# Helical minibinder interactions with a VRR-NUC domain-containing protein

## The starting complex

The target is a VRR-NUC domain-containing protein, or possibly one domain of it, and the binder is a helical miniprotein of 63 residues. Every structure here is predicted, and every binding outcome is computed from such a structure rather than measured.

Target sequence: MPPRLTDHERRLRTITEAAWQSKVQQLLTVYGWRWFHAPNNRPGRGGYVQNIKAGYPDITAVRGNRTIYAELKTETGKTTEDQDAWLEDLANAGHETYVWRPRDIDDVIAILSSQWKPAKAA

Starting binder sequence: RSWAGYLSLALATNPAVAGFVRDFAEIERAGRATPEKKRDFNNLLRDLVESFRIRVEDRERRQ

The binder meets the target through helices 2 and 3. On helix 2, F20 rests against target L27 and Y31, D23 hydrogen-bonds to target Y31, and E26 and I27 reach target W116. On helix 3, L44 and L48 supply nonpolar contacts, while D47 forms a salt bridge with target K23. Further along, I54, R55, D58 and R61 meet the target's N-terminal stretch around D7, H8 and R11.

All substitutions are in the binder. Each variant is built on and compared with the baseline, the best design so far, and its substitutions are carried forward only if it outranks that baseline.

## The Y31 patch and the middle of the interface

With D23->E, I27->K, I54->E and D58->E, computed binding goes down. E23 gives up the hydrogen bond to target Y31 and instead engages target R63 and S114. K27 leaves the nonpolar surface of target V30 and W116 and brings a positive charge near target R63. E54 gains a salt bridge with target R11, but E58 loses the hydrogen bonds to the target backbone. The new polar contacts apparently fail to repay these losses.

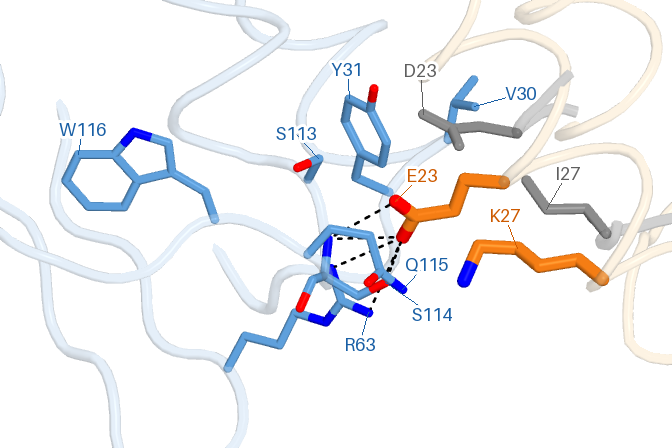
D23->E and I27->K near target Y31, R63, S114 and W116, with old side chains in gray, new ones in orange and target residues in blue. These views use one predicted model apiece and draw its polar contacts as dashes; only those that persist from model to model count as bonds in the text.

Combining A16->W with I27->L reduces predicted binding sharply. The binder can no longer be placed reliably, so its new contacts are unknown. In the baseline, A16 sits against target D106, where a tryptophan may be too large. Leucine is the milder change, though neither is tested alone.

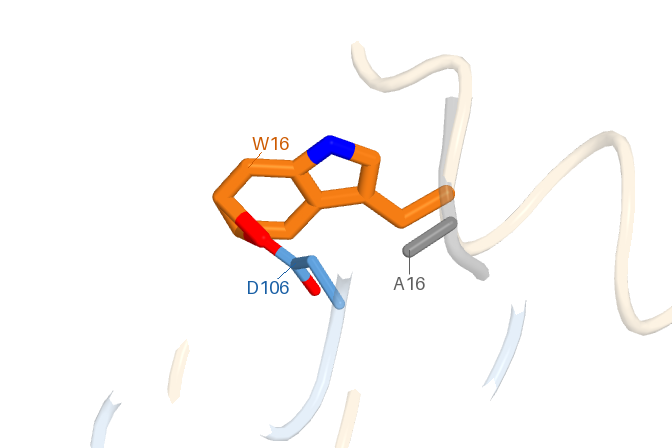
A16->W beside target D106.

The pair K37->H and F41->M lowers computed binding. M41 makes fuller contact with target V30 than the phenylalanine does. However, H37 only grazes target T29, whereas the long lysine lies across both T29 and V30, and binder F20 loses touch with target L27. The gain at one position seems to be outweighed nearby.

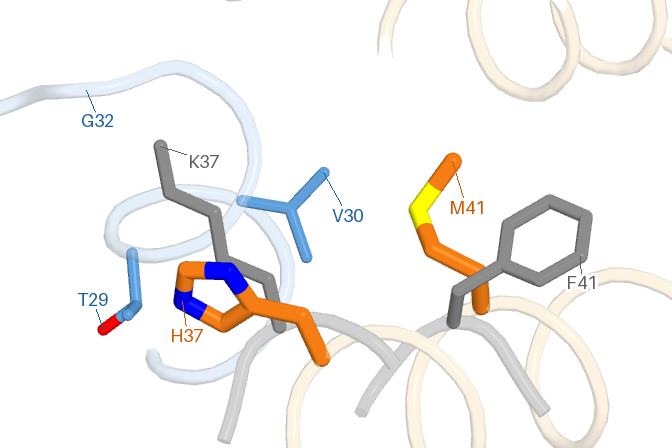
K37->H and F41->M with target T29, V30 and G32.

## The H8 site and the wider helical face

For S51->Q with I54->L, predicted binding is improved, and this variant becomes the baseline. The short serine hardly reaches target H8, while glutamine lies against it and forms a hydrogen bond. L54 keeps the isoleucine's contacts with target D7, H8 and R11, and binder E50 gains a salt bridge with R11. The longer reach at position 51 is a plausible cause, although leucine, which suits helices better than isoleucine, may contribute.

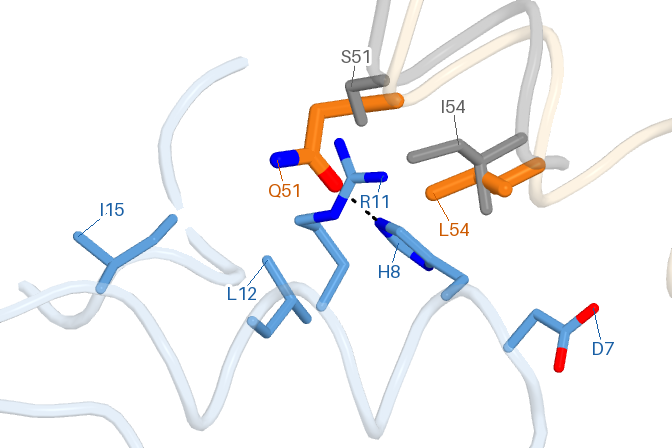
S51->Q and I54->L around target D7, H8 and R11.

Computed binding falls steeply with A16->G, F20->R, D40->L and D58->W, and the prediction settles on no dependable arrangement. Arginine would put a charge where F20 meets the nonpolar side chains of target L27, Y31 and I109. Glycine tends to loosen a helix, and tryptophan removes the carboxylate that hydrogen-bonds around target T6 to H8. Any of these could be responsible.

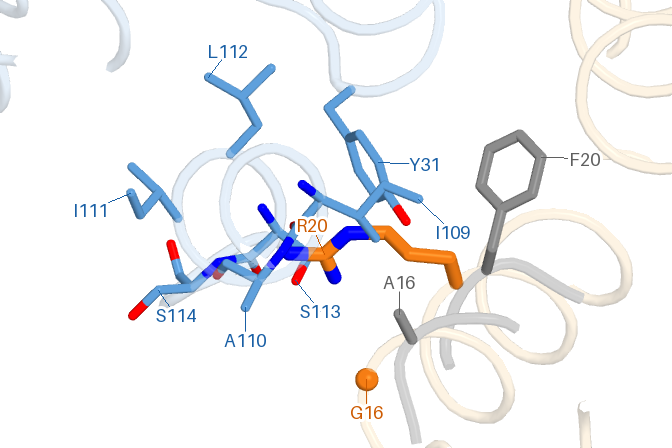
F20->R and A16->G laid onto the baseline pose, near target Y31, I109 and S113.

A variant carrying A18->L, G19->A, Q51->E and D58->E shows a large drop in predicted binding. Positions 18 and 19 remain peripheral. E51 keeps the hydrogen bond to target H8 and pairs with target R11, but binder E50 loses its own bridge to R11. E58 retains only a contact with target T6, and binder R61 parts from target D7, suggesting that this end of helix 3 is less well anchored.

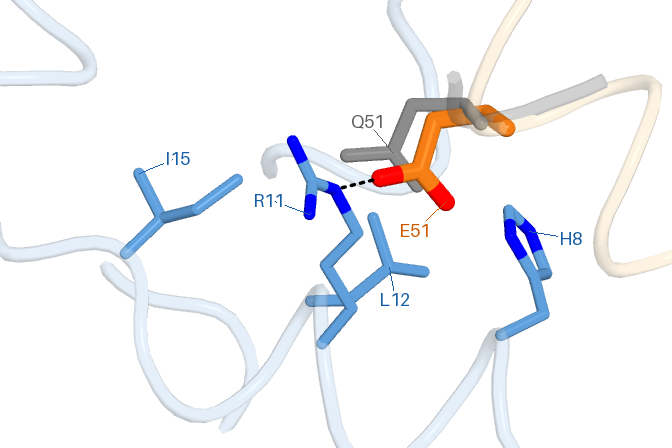
Q51->E with target H8, R11, L12 and I15.

With K37->Q and D40->E, predicted binding is reduced. Q37 brushes target T29 but loses the lysine's faint contact with target V30, and E40 rests on target Q26 as the aspartate does. These small differences do not clearly explain the result.

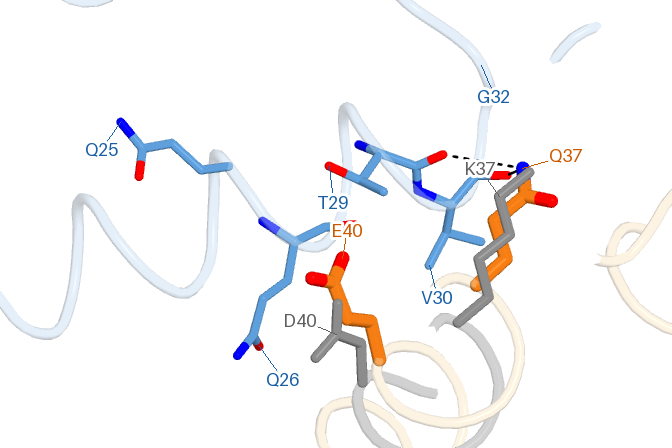
K37->Q and D40->E near target Q26, T29 and V30.

The set D23->P, I27->V, L48->F and E50->M sends computed binding far down and leaves the binder's position uncertain. Proline is a likely culprit, since it disrupts helical backbone bonding and cannot make D23's hydrogen bond to target Y31. Methionine also cannot keep E50's salt bridge with target R11. The effects of V27 and F48 cannot be separated from these.

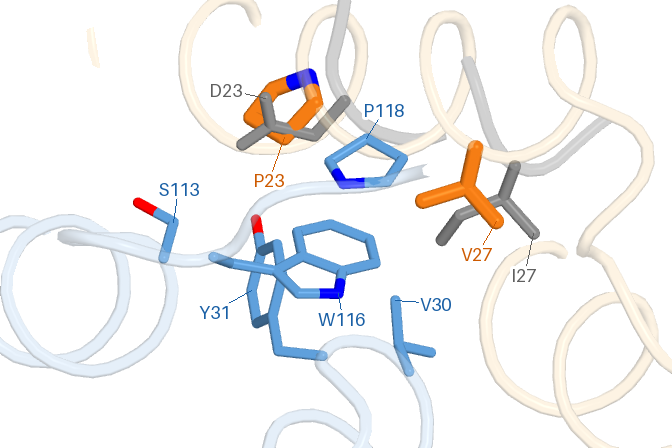
D23->P and I27->V near target V30, Y31 and W116.

Predicted binding is greatly reduced by F20->Y, D40->G, D47->K and R61->E, again without a trustworthy model of the complex. K47 would face the positive target K23, and E61 the negative target D7, so both salt bridges would probably give way to repulsion. Tyrosine also adds a hydroxyl to a nonpolar site, and glycine may weaken helix 3.

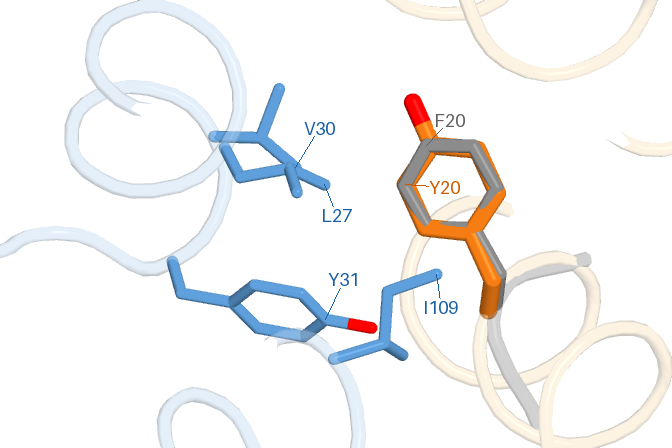
F20->Y laid onto the baseline pose, among target L27, V30, Y31 and I109.

Under A16->M, E50->R, R55->Y and D58->L, computed binding drops heavily, and no binding mode is well supported. These side chains cannot reproduce the baseline salt bridges from E50 to target R11 and from R55 to target D106, or the hydrogen bonds of D58. Losing so much polar complementarity may explain the decline, as may crowding by M16.

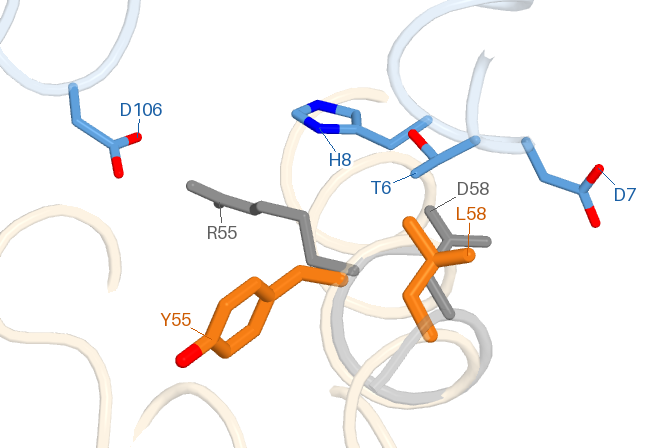
R55->Y and D58->L laid onto the baseline pose, with target T6, D7, H8 and D106.

## Helix 3 and the target's N-terminal stretch

When D40->A accompanies D58->E, computed binding goes down. Alanine preserves the contact with target Q26. E58 still touches target T6 but makes none of the aspartate's hydrogen bonds, and the links from binder E50 to target R11 and from binder Q51 to target H8 also disappear. In this background, the longer acid may shift the end of the helix.

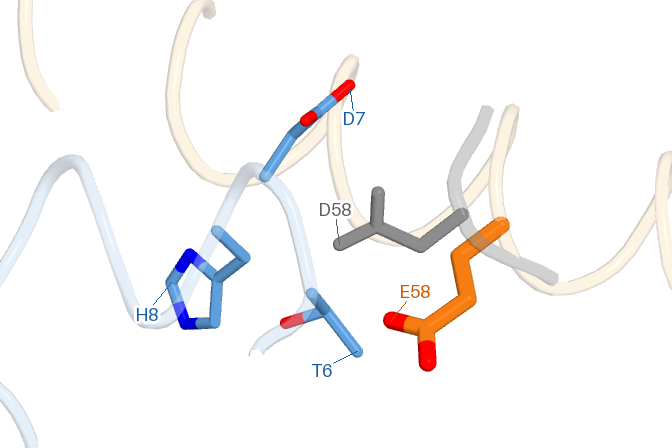
D58->E beside target T6, D7 and H8.

Together, R32->F, R55->Y, D58->Y and R61->Q cause a large loss of predicted binding. Position 32 has no stable target contact before or after. Y55 stays against target H8 but loses the bridge to target D106, Y58 touches only target T6, and Q61 scarcely reaches target D7. Binder Q51 also loses its hydrogen bond to H8. Aromatic bulk seems a poor replacement for this charged network.

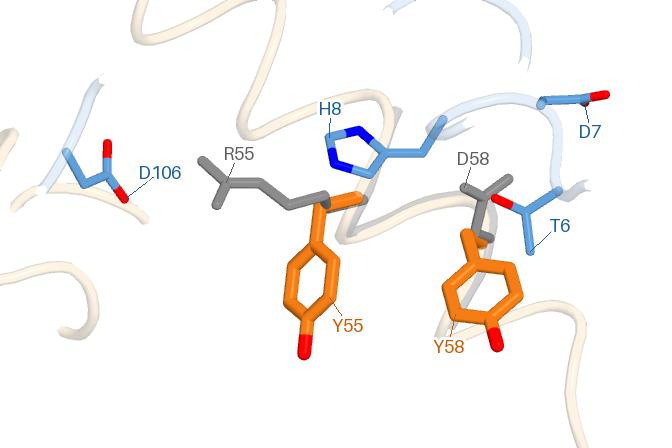
R55->Y and D58->Y with target T6, D7, H8 and D106.

Computed binding is much lower with D47->E and L54->A. E47 maintains the salt bridge with target K23. A54, however, touches only target H8 where leucine also covers D7 and R11, and binder Q51 no longer hydrogen-bonds to H8. The lost bulk at position 54 is the more likely cause.

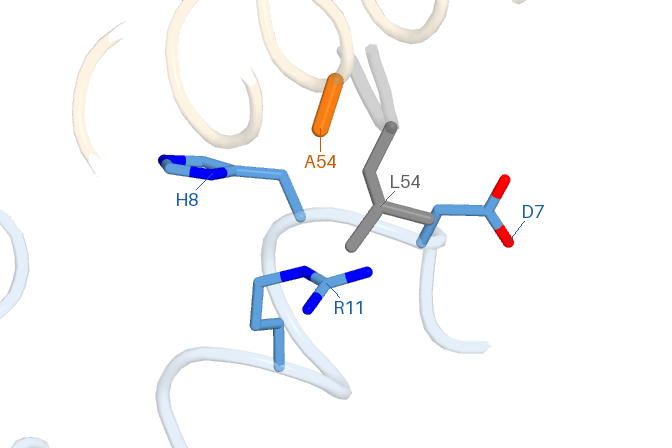
L54->A facing target D7, H8 and R11.

The combination D23->N, R32->T, K37->E and L48->F reduces predicted binding by a wide margin. N23 keeps the hydrogen bond to target Y31, T32 reaches target A121, and F48 adds target D106 to its contacts with I105 and I109. E37 loses only a faint contact with target V30. The contacts offer little explanation, although the substitutions make the binder more negative overall.

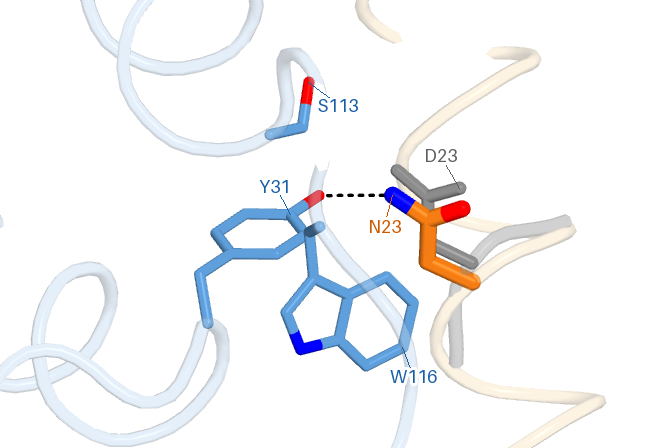
D23->N near target Y31, S113 and W116.

With just Q51->E and D58->E, computed binding goes down sharply. E51 trades its hydrogen bond to target H8 for a salt bridge with target R11. E58 loses its hydrogen bonds while staying near the like charge of target D7. On this baseline, the pair thus produces a large loss even without the earlier changes at positions 18 and 19.

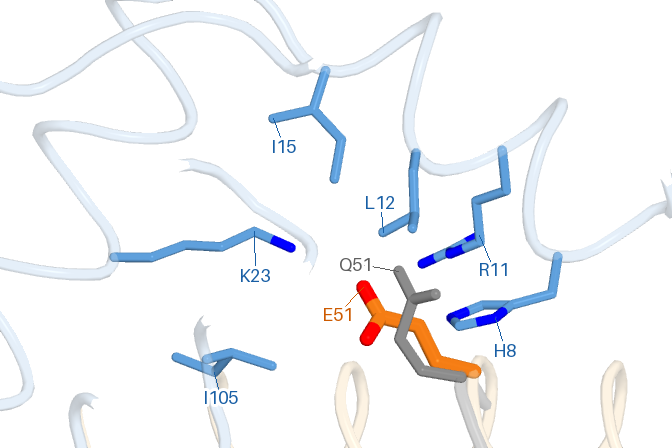
Q51->E with target H8, R11 and neighboring residues.

A marked fall in predicted binding follows K37->E and L54->I. I54 restores the starting residue and touches the same target residues as leucine, D7, H8 and R11, while E37 has no lasting target contact. So small a change in contacts does not account for the size of the loss. The charge reversal or the poorer helix preference of isoleucine may matter.

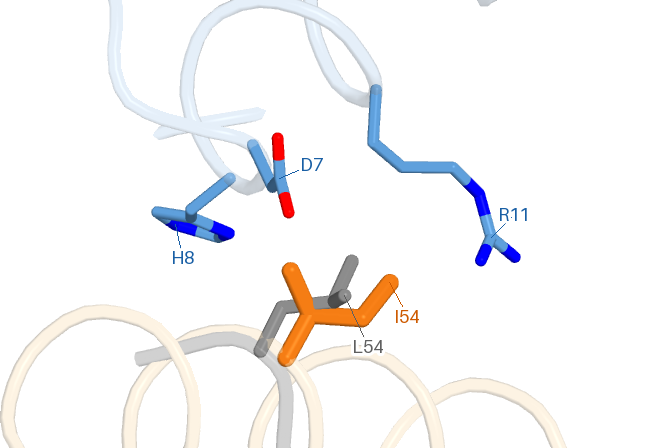
L54->I against target D7, H8 and R11.

## The W116 edge and the face of helix 3

With E26->A, I27->L, D40->A and D58->E, computed binding goes up, and the baseline takes on all four. A26 settles against target P118, which the glutamate only skims, and L27 keeps target W116 while releasing V30. A40 stays on target Q26, E58 keeps a hydrogen bond to target T6, and binder E36 and K37 close in on target T29. Since D40->A with D58->E is unfavorable by itself, the helix 2 pair evidently makes the difference, perhaps by seating the binder more snugly.

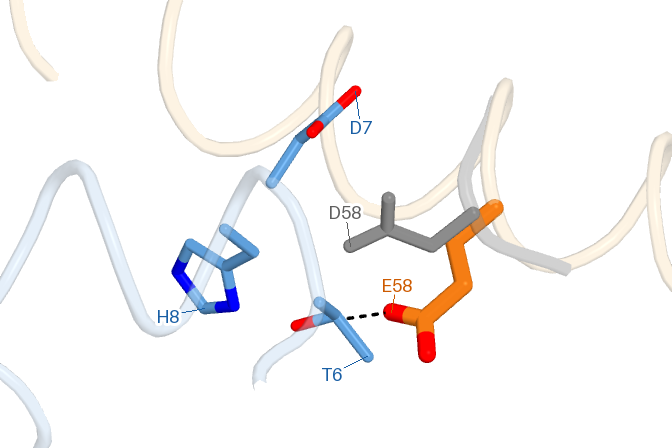
D58->E with target T6, D7 and H8.

Introducing G19->N and A40->R leaves predicted binding greatly reduced. N19 makes only glancing contacts around target Y31, and R40 moves from target Q26 to T29. Binder E36 and K37 lose T29, and binder A26 loses target P118. The long arginine may be displacing its neighbors and disturbing the fit.

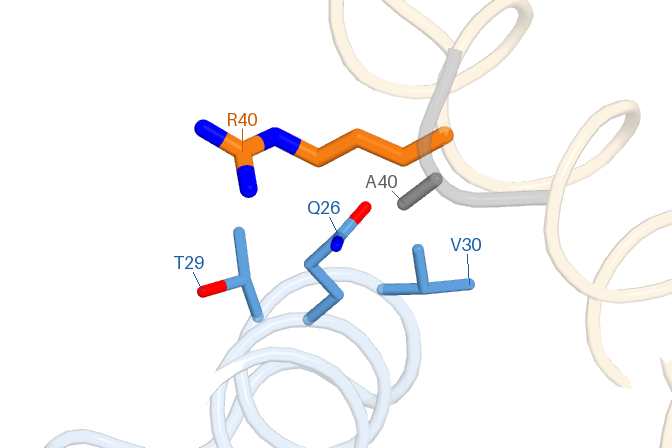
A40->R near target Q26, T29 and V30.

For L48->F with Q51->E, predicted binding is improved, and both substitutions are kept. F48 presents a larger nonpolar surface to target I105 and I109. E51 hydrogen-bonds to target H8 and takes over the bridge to target R11 from binder E50. Binder A16 gains target I109, F20 gains target V30, and N43 hydrogen-bonds to target Q26, while K37 releases target V30 and L54 releases H8. Both substitutions also occur in unfavorable variants, so their value appears to depend on the surrounding sequence.

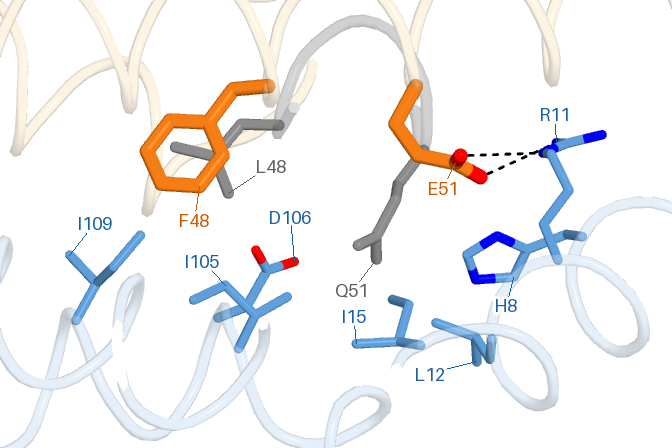
L48->F and Q51->E with target H8, R11, I105 and I109.

## The assembled interface

The best design overall carries E26->A, I27->L, D40->A, L48->F, S51->E, I54->L and D58->E. Its interface is predicted with confidence, and its computed binding is far better than that of the starting design.

Final binder sequence: RSWAGYLSLALATNPAVAGFVRDFAALERAGRATPEKKRAFNNLLRDFVEEFRLRVEERERRQ

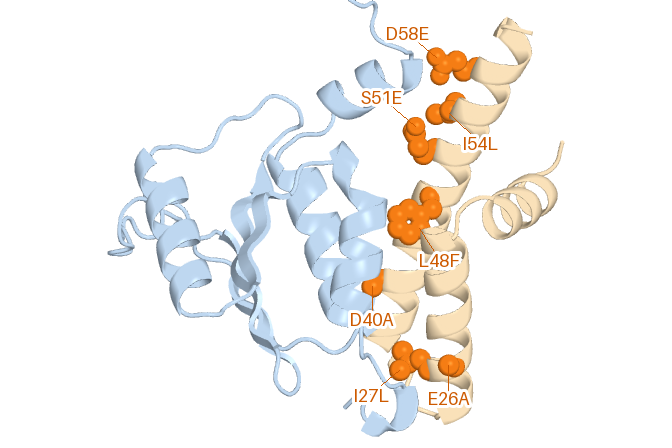
The whole final complex, with the target in pale blue, the binder in pale orange and side chains that differ from the start as orange spheres.

The predictions favor a nonpolar center flanked by polar anchors. Binder F20, L44 and F48 cover target L27, V30, Y31, I105 and I109, with a small A16 beside them. At the edge, compact A26 and aliphatic L27 suit target P118 and W116, while D23 hydrogen-bonds to target Y31.

Along helix 3, the favored designs pair D47 with target K23 and R61 with target D7. They place a long polar side chain at position 51 to reach target H8, leucine at 54 against target R11, arginine at 55 beside H8, and an acid at 58 to hydrogen-bond around target T6 and D7. Glutamate at 51 and 58 is favored only in designs that also carry A26 and L27.

The predictions disfavor variants with bulky residues at 16, 40 or 58, a charge at 20 or 27, proline in helix 2, alanine at 54, replacement of K37, or reversed salt bridges. Because substitutions are always tested in groups, these preferences are inferences, and a new contact is best judged by what happens to the rest of the interface.